Client: The target is Outer Membrane Protein from Acetobacter.

Target sequence: MADDVTTVSTNTSWTNYNGGGTQSTDTPPDNATAGLGTGPTLNVTNGALLKIAGYLNLNAATINITDGATVSVVPGFLGAGGDITNAAGGTINIDGGTLTVSNQFNGNQAVYNITNGTLSVGNDFNGNQAVYNIYKGGVLGPVRS

Starting binder: MILLKKEIYELRDEDGTEYILNVYKYEDDDEDMYTIKIFNKDGSKPDKLPFIEVDDDDELIIR

Structure prediction before any mutation:
């Protein structure tokens, strides 16, 4: 649904995040192209740590990471993942927060707005076809320099 | 939002792979904003992401 909003304000652990891409693509009628690609909003705030043990599938979602919060994408079951993926059409807004992707940053065709916060990539950077808008205090870089 | 300048940085990682950062400096209301596009010079995927920061003086730092 286009107006779904989820807010994480306490330390939370998920197996995968799937934004946007599940808006019943198996059921859209022939004329239902309107509304496809509209994704939910995920707010992570209040200093919370959201651990995603597997995949962050962005799928046109908007993720807002604010007020000292952290989203940490780490490997999950049997060491799989630690990746952001399916980023096309998505937006990640960091304003006083941090996003860390421990393995692969497959972030193309998305927009990343970074103010007073950090977007870190642990292993592979596959984001050369994305837009990075960096404001005062924003950092984009490797997890290990 | 007003484009103030465009700069091009050529970077080389430890494996000798070269890539290009196109940096566009904008004025967005009362703030400076830097839009960054990353291109592979020869089409190869870079192994590393450079460290990119906008400091408290709105200066872009790339190292």
């Amino acid at each position: 649904m286009a107006d779904d909003v989820t807010t994480v304000s306490t330390n939370t652990s998920w197996t995968n995040y799937n934004g946007g891409g599940t808006q019943s693509t198996d059921t859209p009628p022939d004329n239902a192209t309107a509304g496809l690609g509209t994704g939910p909003t995920l707010n992570v705030t209040n200093g919370a740590l959201l651990k995603i043990a597997g995949y962050l599938n962005l799928n046109a979602a908007t993720i807002n990471i604010t007020d000292g919060a952290t989203v940490s994408v780490v490997p999950g079951f049997l060491g799989a993942g630690g990746d952001i993926t399916n980023a096309a059409g998505g937006t990640i807004n960091i304003d006083g927060g941090t996003l860390t992707v421990s393995n692969q940053f497959n972030g193309n065709q998305a927009v990343y707005n970074i103010t007073n916060g950090t977007l870190s990539v642990g292993n592979d950077f596959n984001g050369n076809q994305a837009v990075y808008n960096i404001y005062k205090g924003g950092v984009l870089g490797p997890v290990r320099s | 939002m007003i484009l103030l300048k465009k700069e091009i940085y050529e970077l080389r990682d430890e494996d000798g792979t070269e890539y290009i950062l196109n940096v566009y400096k904008y004025e967005d209301d009362d703030e400076d904003m830097y839009t960054i596009k990353i291109f592979n010079k020869d089409g190869s995927k870079p192994d590393k992401l450079p460290f990119i920061e906008v400091d408290d003086d709105d200066e872009l730092i790339i190292r």

Consultant: Every structure and binding outcome here is predicted, and none comes from measurement.

Client: What happens with K45H, in a binder loop, and I52R, on its strand 4?

Consultant: Predicted affinity is far lower, so the starting binder remains the working design. Binder K45 only grazes target N126, but I52 rests against target I134 and L140 and shares a backbone hydrogen bond with L140. The variant cannot be placed reliably on the target. A charge between those hydrophobic residues is the likely cause, though the swaps are not separated.

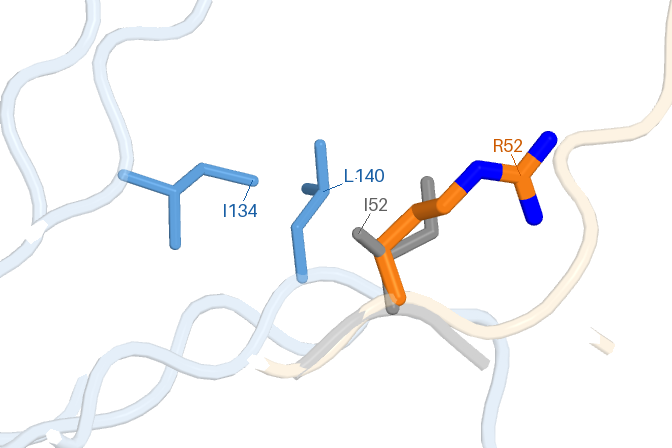
Binder swap I52R beside target I134 and L140, with the old side chain gray, the new one orange and target residues blue. In every panel, a dashed line is a polar contact in that particular model; the discussion ignores those that don't recur across predictions.

Client: What about T35Q on strand 3 with F51Y on strand 4?

Consultant: The pair is predicted to improve binding, and both enter the working design. Glutamine keeps threonine's hydrogen bond to target N133 and, being longer, also reaches target V131. Tyrosine covers target V139 as phenylalanine does. The added reach may explain the gain, but either swap could contribute.

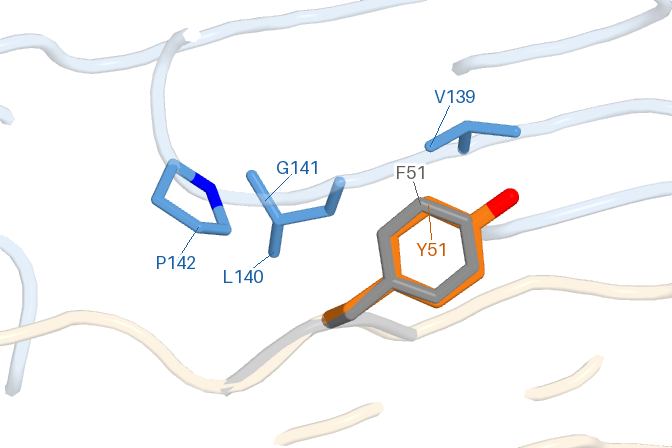
F51Y beside target V139, L140, G141 and P142.

Client: And I36V on strand 3 with K45N?

Consultant: Predicted affinity is about the same, and neither is kept. Valine retains the backbone hydrogen bond to target Y132 but falls short of target I134, and binder I38 loses contact with Y132. Position 45 trades contact with target N126 for packing and a hydrogen bond at target N128. The gains and losses may cancel.

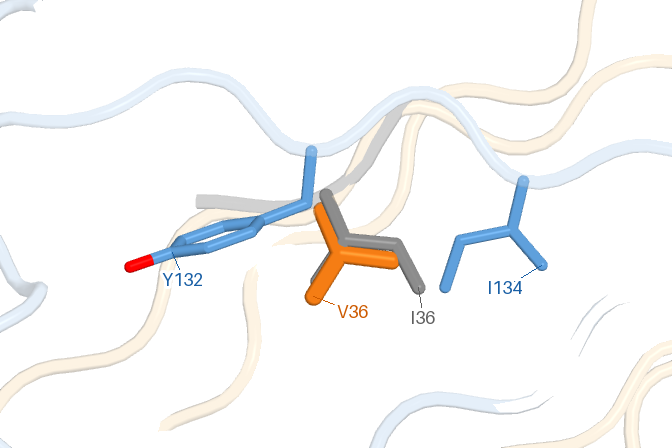
I36V beside target Y132 and I134.

Client: How does Y34I on strand 3 fare with the loop swap P46D?

Consultant: It is a poorer predicted binder and is set aside. Position 34 keeps its backbone bond to target I134, and position 46 stays at the fringe. Elsewhere, binder I38, I52 and V54 lose their packing against target Y132, L140 and K136, respectively. A new salt bridge from binder D58 to K136 apparently cannot offset that looser fit.

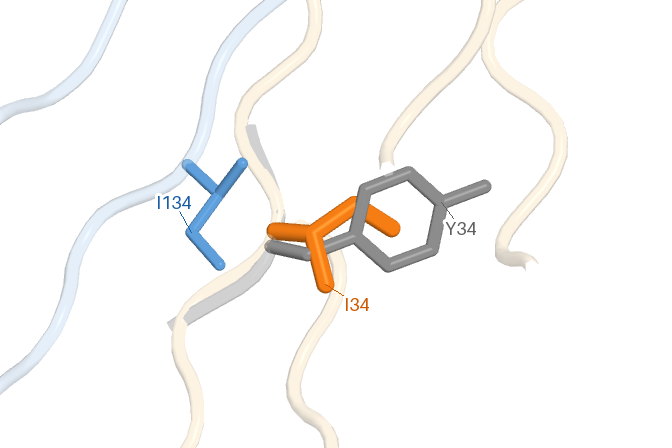
Y34I beside target I134.

Client: What of M33K on strand 3 and V54W on strand 4?

Consultant: They are computed to be strongly unfavorable, so both are dropped. Lysine still lies against target N133 and Y135. Tryptophan keeps valine's contacts with target I134, Y135 and K136 and the backbone bond to G138, but loses the one to G137. Its bulk may push the strands apart, and lysine's charge may also be a poor substitute for methionine.

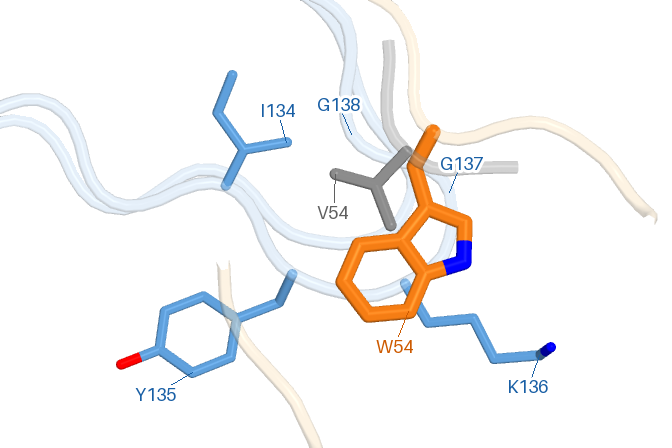
V54W beside target I134, Y135, K136, G137 and G138.

Client: Suppose the variant has M33S and, on strand 4, E53Y?

Consultant: That is predicted to impair binding severely, and the working design stands. Serine touches target Y135 but no longer reaches N133, while tyrosine meets target V139 as glutamate does. Losing methionine's long, nonpolar side chain is a plausible cause, although it is not isolated.

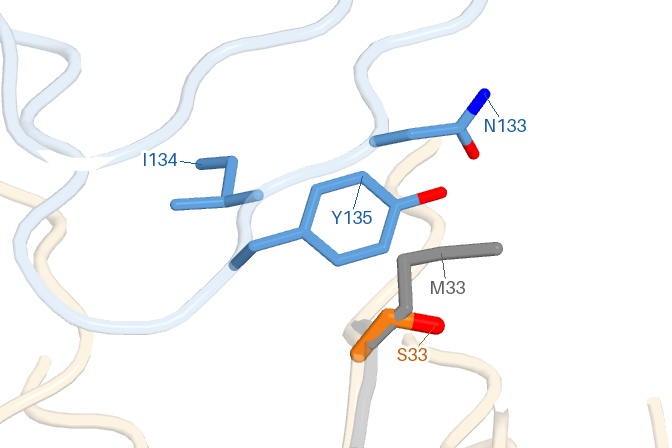
M33S beside target N133, I134 and Y135.

Client: What do E31L and F39Y, both on strand 3, do?

Consultant: They are computed to be neutral and are not adopted. Leucine sits more closely against target Y135 than glutamate, and either ring at 39 only brushes target N128. The extra hydrophobic contact brings no evident benefit.

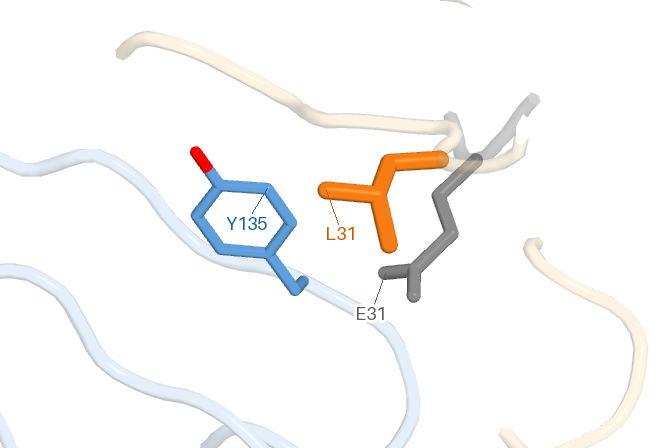
E31L beside target Y135.

Client: And M33T together with I36F?

Consultant: Predicted affinity is much lower, and neither carries forward. In the working design, M33 covers target N133 and Y135, and the I36 backbone bonds to target Y132. The variant has no dependable bound arrangement to compare. Threonine may be too short, or phenylalanine too bulky for the paired strands.

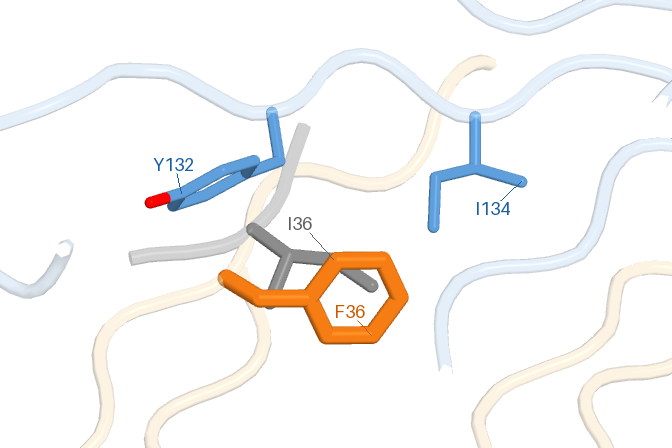
I36F beside target Y132 and I134.

Client: How about I36Q with E53D?

Consultant: This is a far poorer predicted binder, also discarded. Binder I36 normally lies against target I134, and E53 against target V139, but this variant's placement is too uncertain to read contacts. Glutamine puts a polar group at a hydrophobic spot, and aspartate offers less carbon for packing, so either could be responsible.

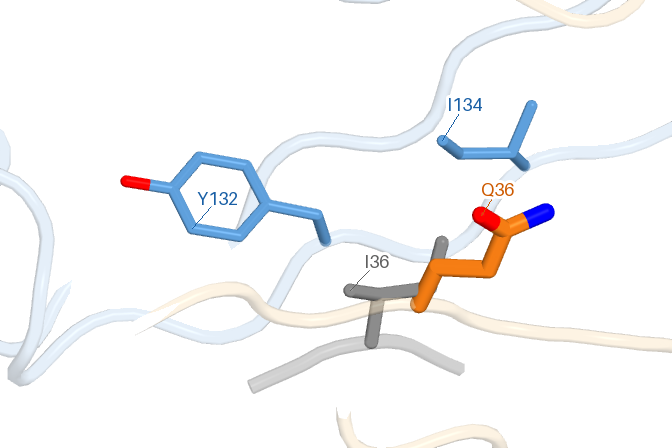
I36Q, with the variant overlaid on the earlier design's pose, beside target Y132 and I134.

Client: What comes of D32I on strand 3 and D47T in the loop?

Consultant: They are computed to be favorable, and both join the working design. Position 32 stays at the edge of target Y135 and K136. Whereas D47 merely skims target N123, T47 hydrogen-bonds to the backbone of target F125, including through its own backbone. Binder P46 now rests on target D124, and salt bridges link binder K48 to D124 and binder D58 to target K136. The loop seems better seated, though the credit belongs to the pair.

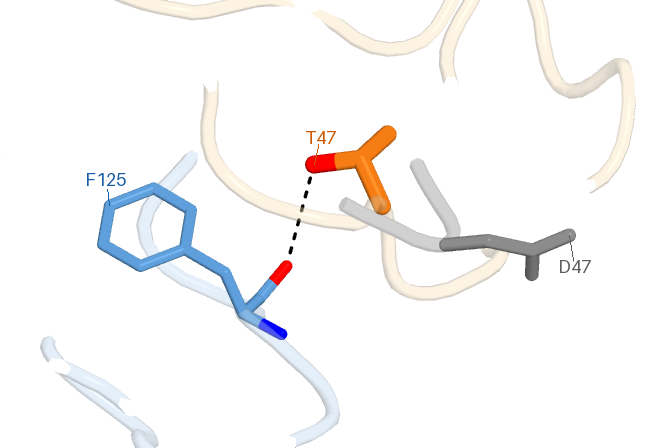
D47T beside target F125.

Client: What if strand 3 takes Y34F and Q35F?

Consultant: Predicted affinity falls sharply, so Y34 and Q35 stay. The backbone bond from 34 to target I134 survives, and F35 still meets target V131, but its ring cannot hydrogen-bond to target N133. The salt bridge from binder K48 to target D124 also disappears. Threonine and glutamine both bond to N133, suggesting that 35 needs a polar group, though losing the Y34 hydroxyl may matter too.

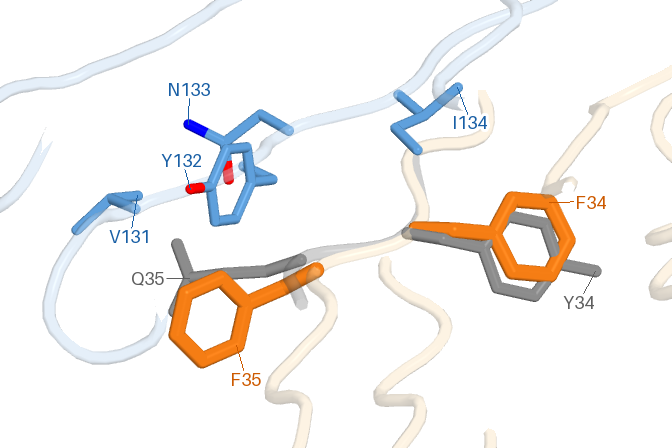
Q35F and Y34F beside target V131, Y132, N133 and I134.

Client: And E31L with D56E, in the loop after strand 4?

Consultant: Predicted binding is essentially unchanged, and neither is retained. Leucine and glutamate at 31 both lie against target Y135. The backbone of D56 hydrogen-bonds to target K136, while E56 hardly reaches it, so that bond looks dispensable in this variant.

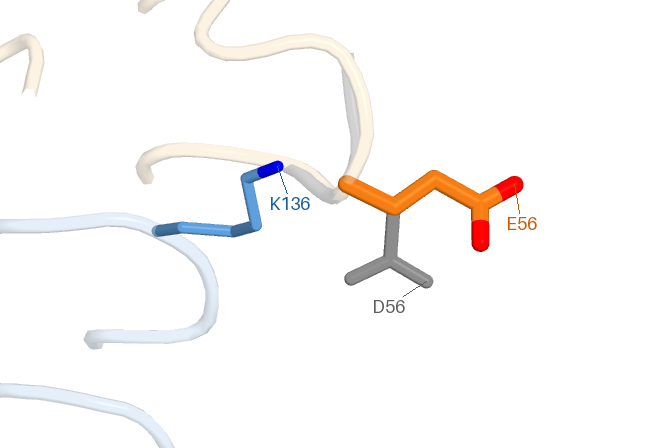
D56E beside target K136.

Client: What about pairing E31L with F39N?

Consultant: It is a comparable predicted binder, leaving the working design as it is. Here leucine has only a glancing contact with target Y135, less than glutamate's, and position 39 remains marginal to target N128. Neither position appears very selective.

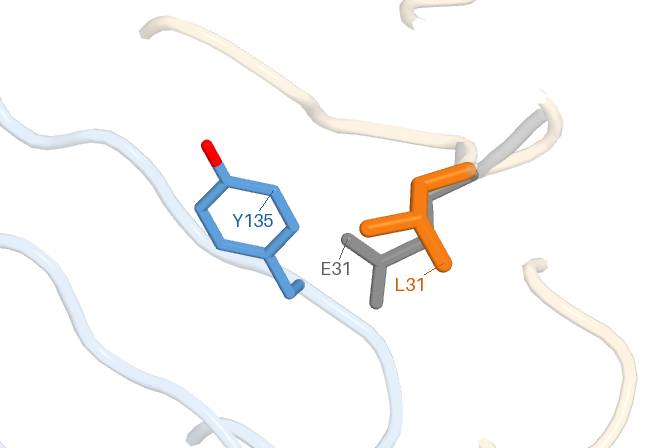
E31L beside target Y135.

Client: How do E31D and the loop swap K48A turn out?

Consultant: Predicted affinity is higher, and both go into the working design. Aspartate keeps the contact with target Y135. Alanine gives up lysine's packing against target N123 and its salt bridge to D124, and only grazes F125. Meanwhile binder L49 gains target P142, and binder I38 loses target Y132. A small residue at 48 may let L49 settle better, but the contacts do not clearly explain the gain.

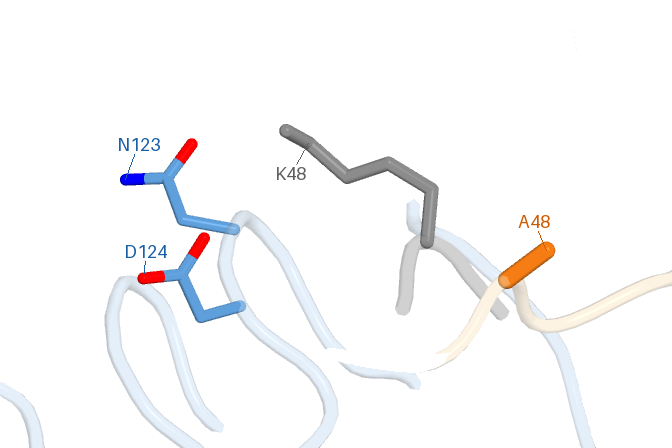
K48A beside target N123 and D124.

Client: What happens with T47W and A48L in that loop?

Consultant: They are predicted to impair binding greatly and are rejected. Tryptophan keeps the backbone bond to target F125 and adds packing against F125 and N128, while leucine just brushes target N123. Binder I38 regains target Y132, but binder L49 loses target P142. The larger side chains may displace the loop despite adding contact.

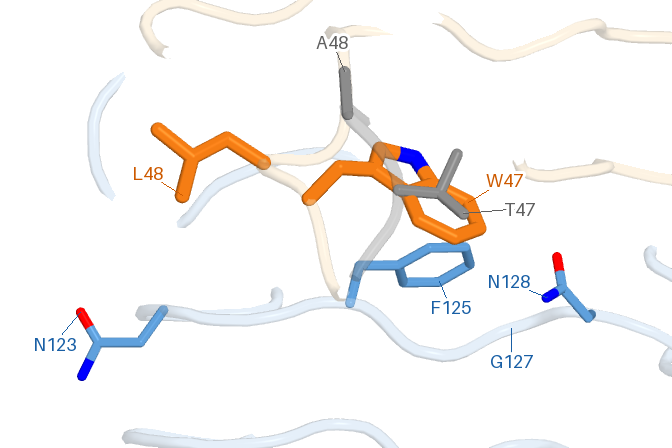
T47W and A48L beside target N123, F125, G127 and N128.

Client: And D55Y on strand 4 with R63Q on strand 5?

Consultant: The computed effect is negligible, so neither is taken up. Position 55 stays peripheral to target K136 and G137. Arginine at 63 has no consistent partner, whereas glutamine hydrogen-bonds to target R144, which binder Y51 now touches too. Binder D56 loses its bond to K136, possibly offsetting those additions.

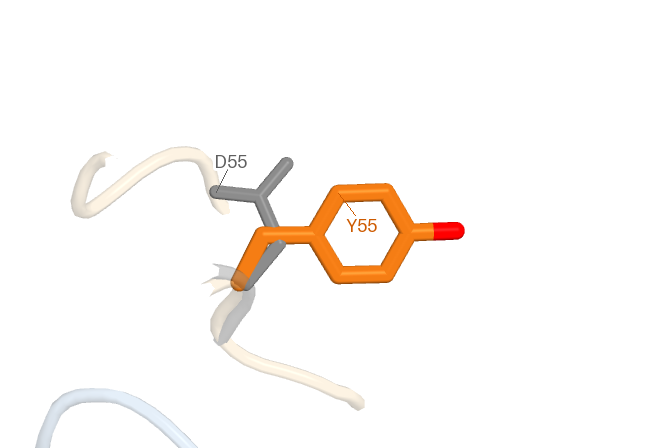
D55Y, with no target residue near enough to be drawn.

Client: What about P46T in the loop with E53W on strand 4?

Consultant: Predicted affinity holds roughly level, and the working design is unchanged. Threonine keeps proline's contact with target D124 and adds a hydrogen bond to target N126, while tryptophan meets target V139 as glutamate does. Binder K45 and Y51 pick up target N126 and R144, respectively. Why these additions bring no gain is unclear.

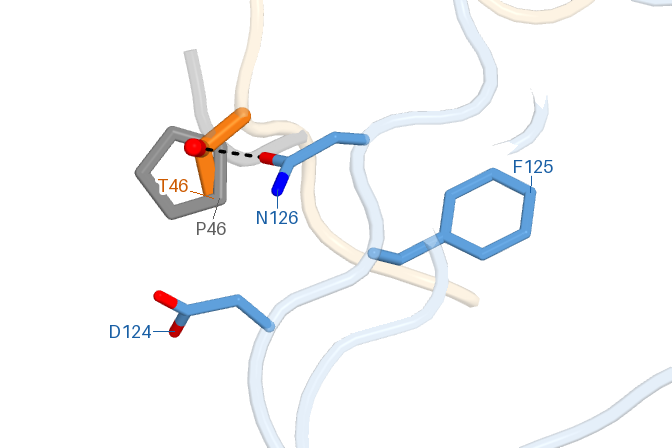
P46T beside target D124, F125 and N126.

Client: Which design is best overall?

Consultant: The one carrying E31D, D32I, T35Q, D47T, K48A and F51Y. It is a far better predicted binder than the start, with a confidently modelled interface.

Final binder: MILLKKEIYELRDEDGTEYILNVYKYEDDDDIMYQIKIFNKDGSKPTALPYIEVDDDDELIIR

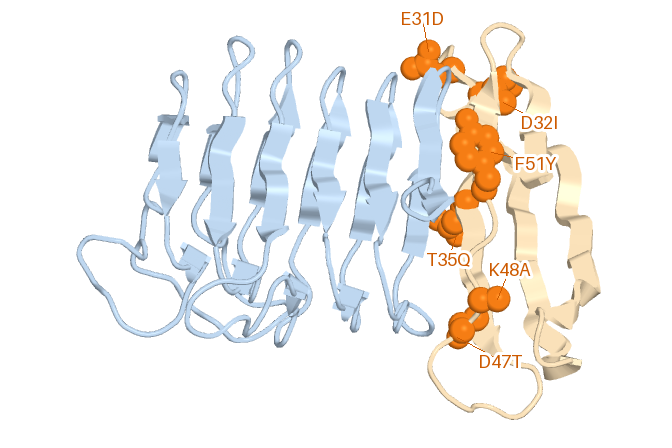
The whole final complex, with the target pale blue, the binder pale orange and side chains that differ from the start as orange spheres.

Client: So what does this target want from a binder?

Consultant: The predictions favor backbone pairing supported by moderately sized hydrophobic side chains. Binder Y34 and I36 pair with target I134 and Y132, binder I52 with target L140, and binder V54 with target G137 and G138. In the loop, binder T47 bonds to the backbone of target F125, while L49 spreads across target V121, F125, L140, G141 and P142.

Since the swaps come in pairs, preferences at single positions are inferences. On the binder, they point to methionine at 33, isoleucine or valine at 36, isoleucine at 52 and compact valine at 54. They also favor a hydrogen-bonding side chain at 35 for target N133, a ring at 51 over target V139, and small residues at 47 and 48. Binder positions 31, 39, 55 and 63 appear tolerant.

The predictions argue against charge at 52, a short or charged residue at 33, isoleucine at 34, a nonpolar ring at 35, a polar or aromatic residue at 36, and bulk at 47, 48 or 54. Preserving the close fit of the strands and loop appears to matter more than adding a salt bridge or a peripheral contact.